Student: The target is a bacterial PPOX class F420-dependent oxidoreductase of the TIGR03667 family. Its site combines helices, strands and loops, with hydrophobic patches among charged residues.

Target sequence: MQLTETAEQRLQQELIVWLTTVTPTGRPQTSPVWFLWKGGEFLIYSLAETARVRNLRANPHVALNFDGDGVGGAVVTFEGVARIDDAAPPASAMPEYVEKYRDGMARNEWTPEVFSSRYSVPIRITPRRVRSW

Starting minibinder, 90 residues: GELTMGEVIELFFSQVTKEMADEVIAFLRKNFEKKNAKRLAKFFKRVAASDLGNEETREGHAEALKAYMIFLSPEEAEKLKEFLLSLARR

Backbone model:
């Protein structure tokens, strides 16, 4: 998969991505998540008891998008395949993730360790297609 | 006080009503910088219009607000915490 310069810049700059997962009966569900872009994939830490995690255990196909400009422009979307990576380090042991989200953790009054104990499910997403305009 | 911001958010959304969401909108417009006030007011308008009897819906709102906290200044985060807690403890 080739990324445009614009898509690469958004992946480095954005703090929030919208993640769409699909229920076992085919209903899409979209929610915002924190993410780290590294090594050609997304890394997300999620609460264990969520529709997102349940959906991904049944169906690994996902979509992601950043905010647009409010009039249908500034679009970057991805289609990809997710996996739960139980062998990944916790967020607190990922220096780049902690650096990216330290302020967000602080605003919620979490230490990285407390965040990691709650958001304990590592999800990796390999994008397969990107579209932008 | 003793509750973290995350716990205050969870408490607020466990019992949120349309009227409480409307009060937050008014508070945001008076007390937050323009960009954050506008974005959060839109969020709380969606909260007010949602099915607040549904627990999964309320939990989704709580998670969305926690994710948004990274965009607030420390001062805005503290103001929001205090106001949400005051509404939740009525």
């Amino acid at each position: 998969m080739q990324l445009t310069e614009t898509a690469e810049q958004r992946l480095q700059q954005e703090l929030i991505v919208w993640l769409t997962t699909v229920t076992p009966t085919g209903r899409p569900q979209t929610s915002p998540v924190w993410f780290l872009w590294k090594g050609g994939e997304f890394l997300i830490y999620s609460l264990a008891e969520t529709a997102r995690v349940r959906n991904l255990r049944a169906n690994p196909h996902v979509a992601l998008n950043f905010d647009g400009d409010g009039v249908g422009g500034a679009v970057v979307t991805f289609e990809g395949v997710a996996r739960i990576d139980d062998a990944a380090p916790p967020a607190s042991a990922m220096p780049e993730y902690v650096e990216k989200y330290r302020d967000g953790m602080a605003r919620n009054e979490w230490t990285p360790e407390v965040f990691s104990s709650r958001y304990s499910v590592p999800i990796r997403i390999t994008p397969r297609r990107v579209r932008s305009w | 006080g003793e509750l973290t911001m995350g716990e205050v958010i969870e408490l607020f959304f466990s019992q949120v009503t349309k009227e409480m969401a409307d009060e937050v909108i008014a508070f945001l417009r008076k007390n937050f910088e323009k960009k954050n006030a506008k974005r959060l007011a839109k969020f709380f308008k969606r909260v007010a219009a949602s099915d607040l009897g549904n627990e999964e819906t309320r939990e989704g709102h709580a998670e969305a607000l926690k994710a948004y906290m990274i965009f607030l200044s420390p001062e805005e985060a503290e103001k929001l915490k205090e106001f949400l807690l005051s509404l939740a403890r009525r």

Tutor: None of these binders has been made or tested, so structures and binding effects alike are predictions. Initially, binder helix 1 meets target Asn108 and Glu109, helix 4 supplies most contacts, and helix 5 reaches target Arg107 and Glu109. Each trial edits the best binder so far, the parent sequence.

Student: What's the verdict on p.Gly6Ile with p.Phe71Asn?

Tutor: Very unfavourable, with no reliable binding arrangement predicted. Binder Gly6 hydrogen-bonds to target Asn108, backbone to backbone, and isoleucine may crowd that approach. Asparagine may poorly replace binder Phe71 against the target's greasy Leu15 and Ile16. Either could be responsible.

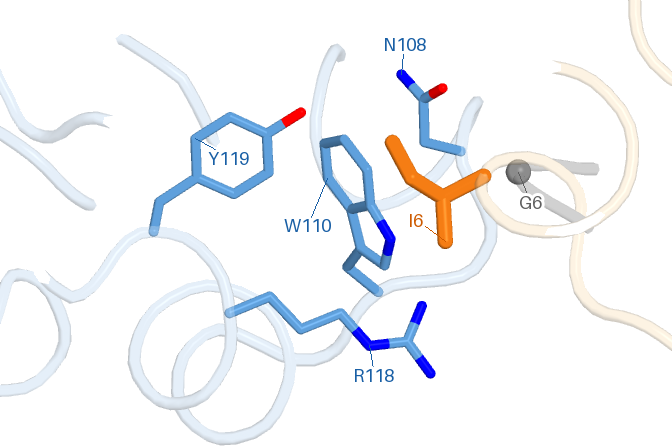
Edit p.Gly6Ile near target Asn108 and Trp110, with the old residue gray, the new orange and the target blue. Only one of the repeated predictions is pictured each time, with dashes for its possible hydrogen bonds; the text goes by what most predictions agree on, which may be fewer bonds.

Student: Before I order p.Glu10Asp with p.Lys66His, do they hurt binding?

Tutor: No, they're predicted to help greatly, and this becomes the parent sequence. Binder Asp10 forms a salt bridge with target Arg118, where glutamate had no steady contact. His66 keeps lysine's backbone bond to target Asn108 and contact with Trp110, and adds packing against Asn108. The credit can't be divided.

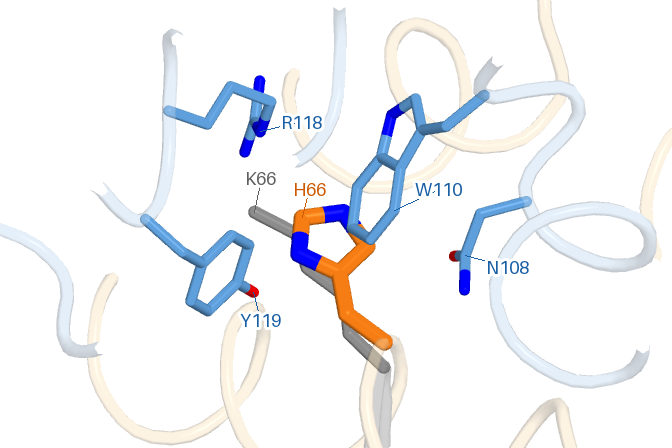
Edit p.Lys66His near target Asn108, Trp110 and Arg118.

Student: What's the predicted effect of p.Met5Phe?

Tutor: Negative, strongly. Phenylalanine keeps this helix 1 position's contacts with target Asn108 and Glu109 but loses Arg107. Flexible methionine probably fits better than a rigid ring.

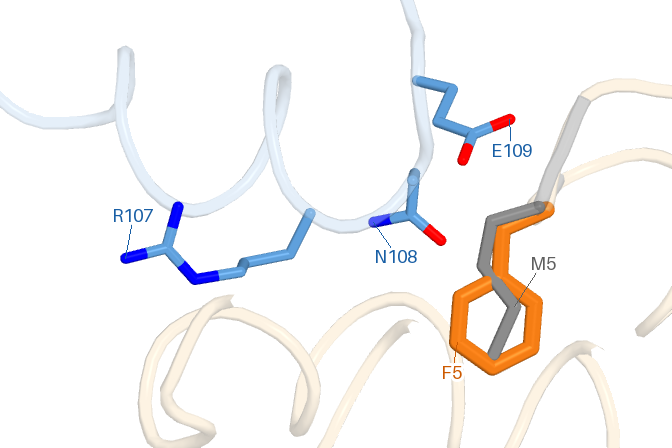
Edit p.Met5Phe beside target Arg107, Asn108 and Glu109.

Student: Does p.His66Arg undermine what the parent sequence does well?

Tutor: Yes, predicted binding falls sharply. Arginine keeps the backbone bond but stops packing against target Asn108, and brings positive charge near target Arg118, which probably repels it.

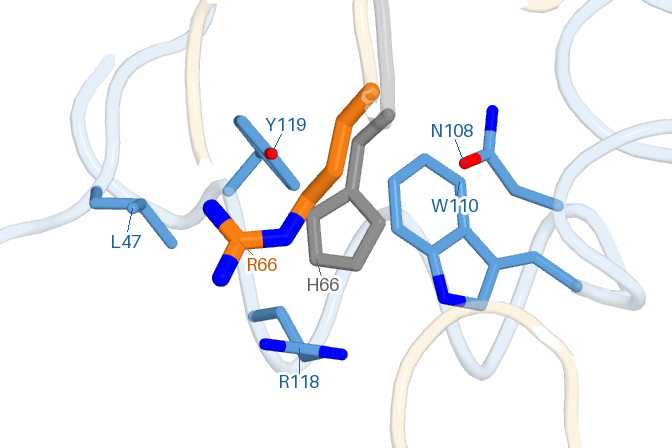
Edit p.His66Arg near target Asn108 and Arg118.

Student: What's the verdict on p.Lys81His?

Tutor: Unfavourable, with weaker predicted binding. Lys81, in binder helix 5, forms a salt bridge with target Glu109. Histidine, shorter and mostly uncharged, hardly reaches it, which likely explains the loss.

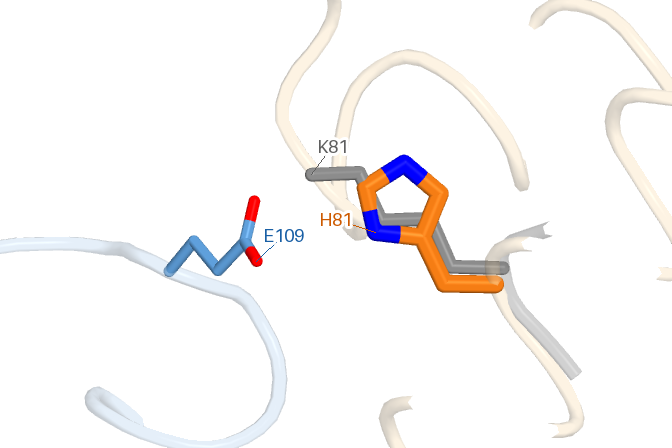
Edit p.Lys81His beside target Glu109.

Student: Before p.Glu63Asp goes on the order sheet, does it hurt?

Tutor: No, it improves predicted binding and is carried forward. This helix 4 acid still touches target Leu47 and pairs with Arg52, and now hydrogen-bonds to Tyr119. Binder Ala64 also gains contact with target Pro32, so the shorter side chain may seat the helix better.

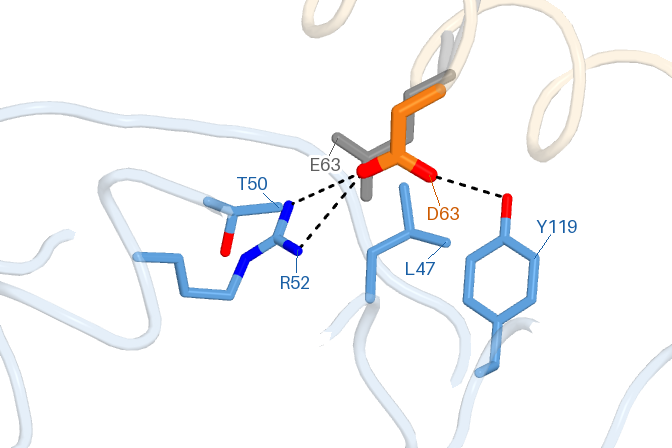
Edit p.Glu63Asp among target Leu47, Arg52 and Tyr119.

Student: What's the effect of p.Thr4Met with p.Lys81Tyr?

Tutor: Negative, severely: no dependable complex is predicted. Both original residues contact target Glu109. Tyrosine cannot replace lysine's charge, though the larger methionine in the binder's opening loop may also matter.

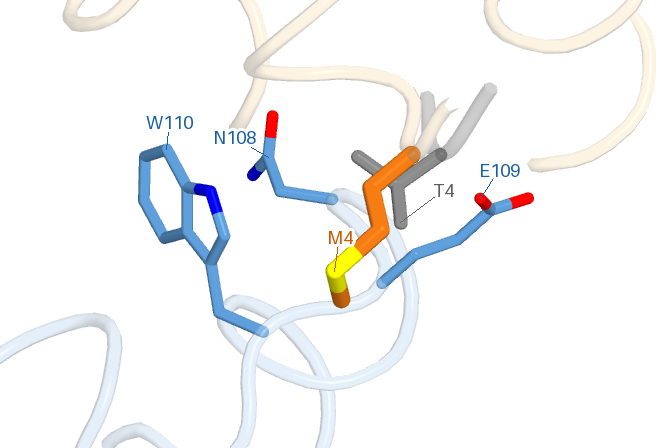
Edit p.Thr4Met near target Glu109.

Student: Do p.His66Gln and p.Phe83Leu undermine the parent sequence?

Tutor: Yes, modelled binding weakens. Glutamine loses the side-chain hydrogen bond that histidine now makes to target Asn108, though it gains one to Tyr119. Binder position 83 has no steady target contact either way.

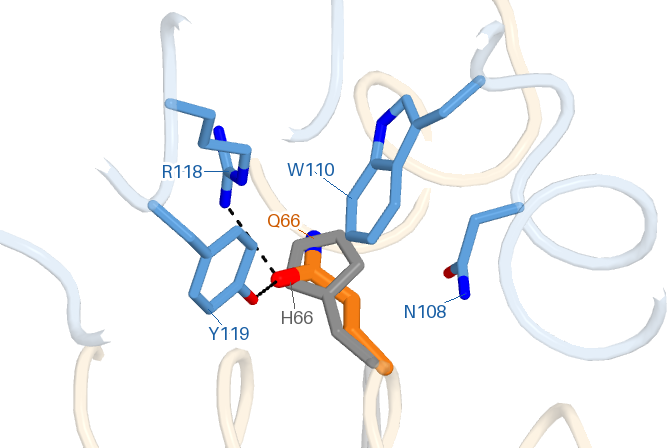
Edit p.His66Gln near target Asn108 and Tyr119.

Student: What's the verdict on p.Phe32Leu with p.His66Lys?

Tutor: Very unfavourable, and the predicted placement is uncertain. Lysine may disrupt histidine's hydrogen bonds to target Asn108 and Arg118. Phe32, in a binder loop without steady target contact, might instead matter for folding.

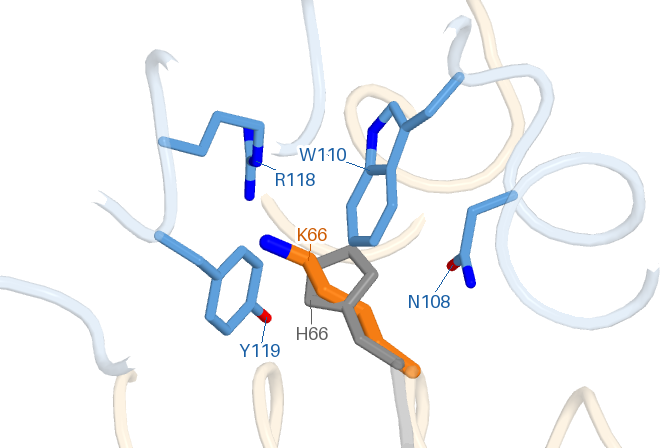
Edit p.His66Lys, overlaid on the earlier design's pose, near target Asn108 and Arg118.

Student: Before I order p.His66Gln alone, does it hurt?

Tutor: Yes, predicted binding suffers greatly. Glutamine again bonds to target Arg118 and Tyr119 but loses the side-chain bond to Asn108. Histidine's ring may fit this spot better. The earlier pairing fares less badly, so p.Phe83Leu may compensate, though no contact explains how.

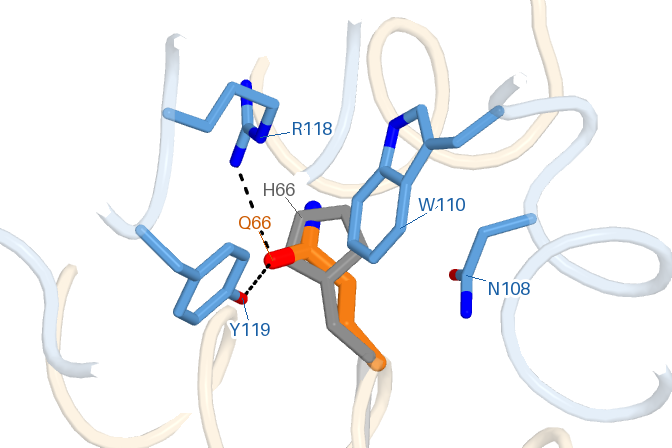
Edit p.His66Gln among target Asn108, Arg118 and Tyr119.

Student: What's the predicted effect of p.Gly6Ser with p.Ala67Arg?

Tutor: Positive, and both join the parent sequence. Binder Ser6 keeps the backbone bond, packs against target Asn108 and Trp110, and hydrogen-bonds to Trp110. Binder Arg67 bonds to the target backbone at Pro32 and Tyr45 and lies against Val33, Trp34 and Tyr119, albeit near positive Arg52. Meanwhile, binder His66 loses its side-chain hydrogen bonds. This trial alone can't separate the edits.

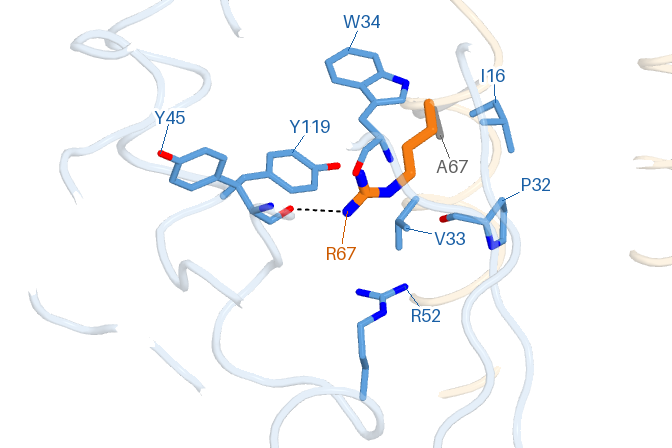
Edit p.Ala67Arg among target Pro32, Trp34, Tyr45 and Arg52.

Student: Do p.Tyr68Met and p.Ala77Phe undermine that?

Tutor: Yes, computed binding drops. Binder Phe77 gains packing against target Arg107 and Glu109, but binder Met5 loses its contact with that arginine, perhaps through competition. Binder position 68 also loses its faint touch on target Trp18 and Pro32. The cause is unclear.

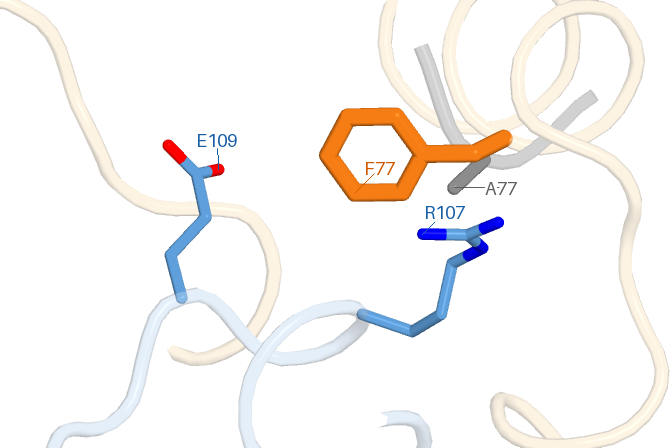
Edit p.Ala77Phe beside target Arg107 and Glu109.

Student: What's the verdict on p.Glu56Phe?

Tutor: Neutral. Predicted binding is about unchanged, so the parent sequence stays. This helix 4 position gives up a salt bridge with target Arg54 for a glancing contact, suggesting the bridge contributes little.

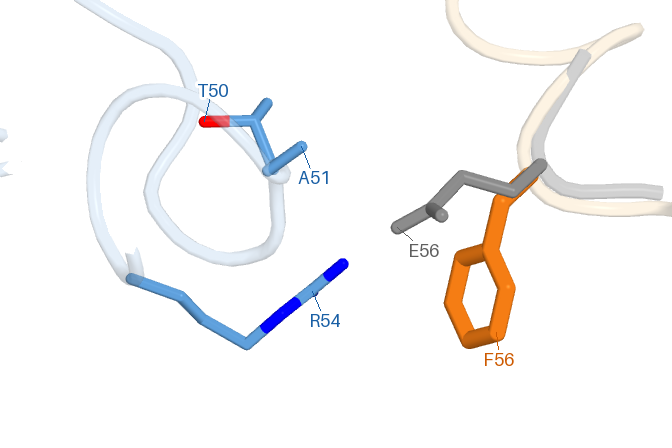
Edit p.Glu56Phe near target Arg54.

Student: Before I order p.Arg67Ala with p.Ala88Leu, do they hurt?

Tutor: No, they're predicted to be essentially neutral, and aren't kept. Alanine loses arginine's side-chain contacts but retains the backbone bond to target Trp34. Neither residue at binder position 88 steadily touches the target.

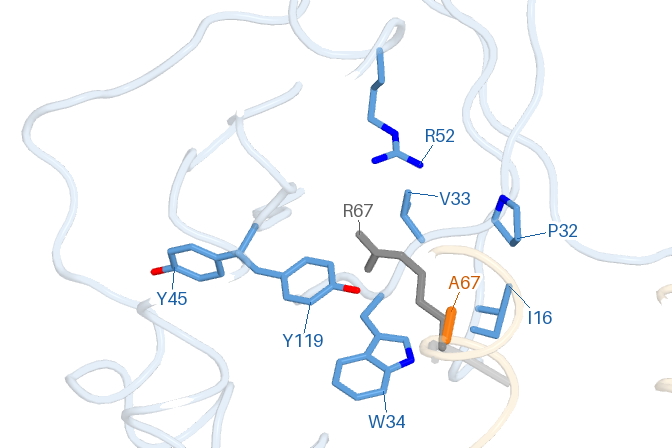
Edit p.Arg67Ala near target Pro32 and Trp34.

Student: What's the effect of p.Asp63Val with p.Met69Phe?

Tutor: Negative, heavily, with no trustworthy docking predicted. Valine cannot make aspartate's polar bonds to target Arg52 and Tyr119, and phenylalanine may fit poorly where methionine rests on target Arg107 and Asn108. Both are suspects.

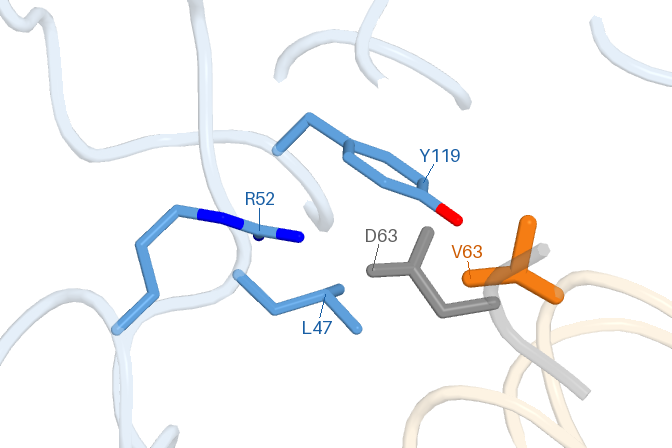
Edit p.Asp63Val among target Leu47, Arg52 and Tyr119.

Student: Do p.Glu56Asn and p.Ile70Asn undermine the parent sequence?

Tutor: No, the variant keeps pace in the predictions, without replacing it. The bridge to target Arg54 goes again. Binder Ile70 contacts target Leu15, Tyr101 and Gly104; asparagine keeps Leu15 and adds packing and a hydrogen bond with target Trp34, perhaps an even trade.

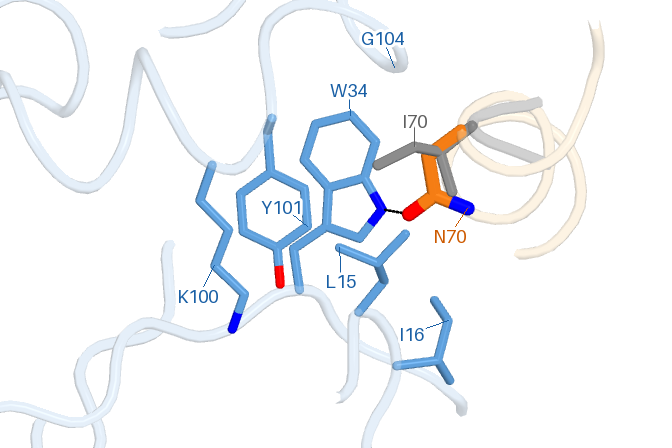
Edit p.Ile70Asn among target Leu15, Trp34 and Tyr101.

Student: What's the verdict on p.Ser6Gly with p.His66Lys?

Tutor: Unfavourable, with weaker binding expected. Glycine loses serine's packing and its hydrogen bond to target Trp110. Lysine keeps histidine's contacts, although its charge may be unwelcome near target Arg118, so both could contribute.

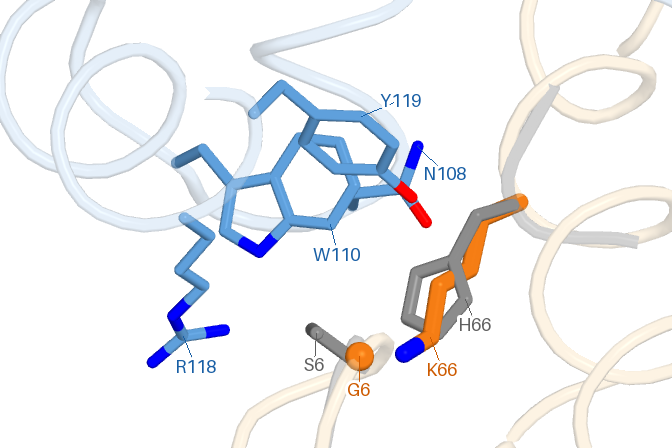
Edits p.Ser6Gly and p.His66Lys near target Asn108 and Trp110.

Student: Before I order p.His66Gln with p.Ile70Trp, do they hurt?

Tutor: Yes, badly: the prediction finds no convincing fit. Glutamine is already costly alone in an earlier parent sequence. Tryptophan might crowd isoleucine's spot by target Leu15 and Gly104, but its share is unknown.

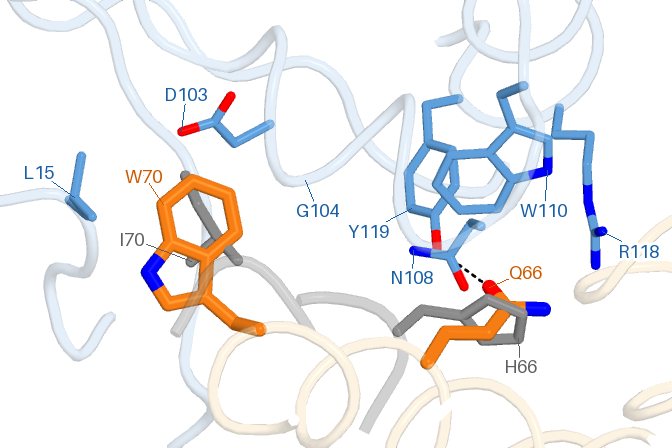
Edits p.His66Gln and p.Ile70Trp near target Leu15, Gly104 and Asn108.

Student: What's the predicted effect of p.Arg67Ala alone?

Tutor: Neutral, so Arg67 stays. Only the backbone bond to target Trp34 survives at this position. Arginine's many contacts apparently add little, perhaps offset by repulsion from target Arg52. That points to binder Ser6 as the main source of their joint gain.

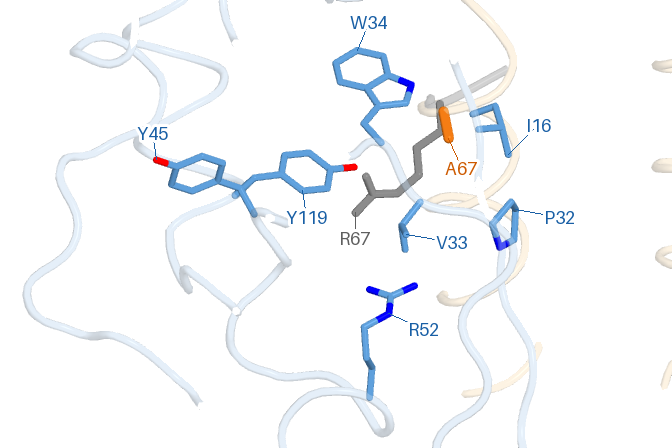
Edit p.Arg67Ala near target Trp34 and Arg52.

Student: Which design is best overall?

Tutor: The one carrying p.Gly6Ser, p.Glu10Asp, p.Glu63Asp, p.Lys66His and p.Ala67Arg. Its predicted binding is far better than the starting design's, with a confidently modelled interface.

Final sequence: GELTMSEVIDLFFSQVTKEMADEVIAFLRKNFEKKNAKRLAKFFKRVAASDLGNEETREGHADALHRYMIFLSPEEAEKLKEFLLSLARR

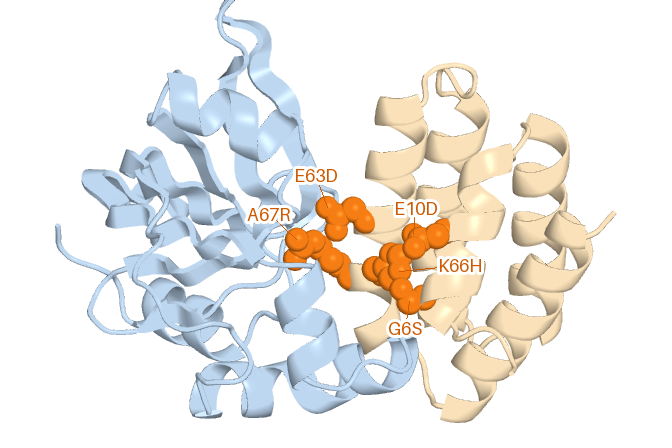
The final complex, with the target pale blue, the binder pale orange and side chains that differ from the start as orange spheres.

Student: So what does this target want from a binder?

Tutor: The predictions favour a close fit around the target stretch from Arg107 to Trp110, using backbone hydrogen bonds and the binder's flexible Met5, small polar Ser6 and compact His66 ring. They also favour complementary charges: binder Asp63 at target Arg52, binder Lys81 at target Glu109, and possibly binder Asp10 at target Arg118. Binder Met69 and Phe71 supply hydrophobic packing, though neither is edited alone.

Binder positions 56 and 67 look tolerant, and 70 accepts asparagine in one paired trial. The predictions argue against phenylalanine at 5, losing the charge at 81, and arginine, glutamine or probably lysine at 66. Extra contacts alone don't guarantee better predicted binding.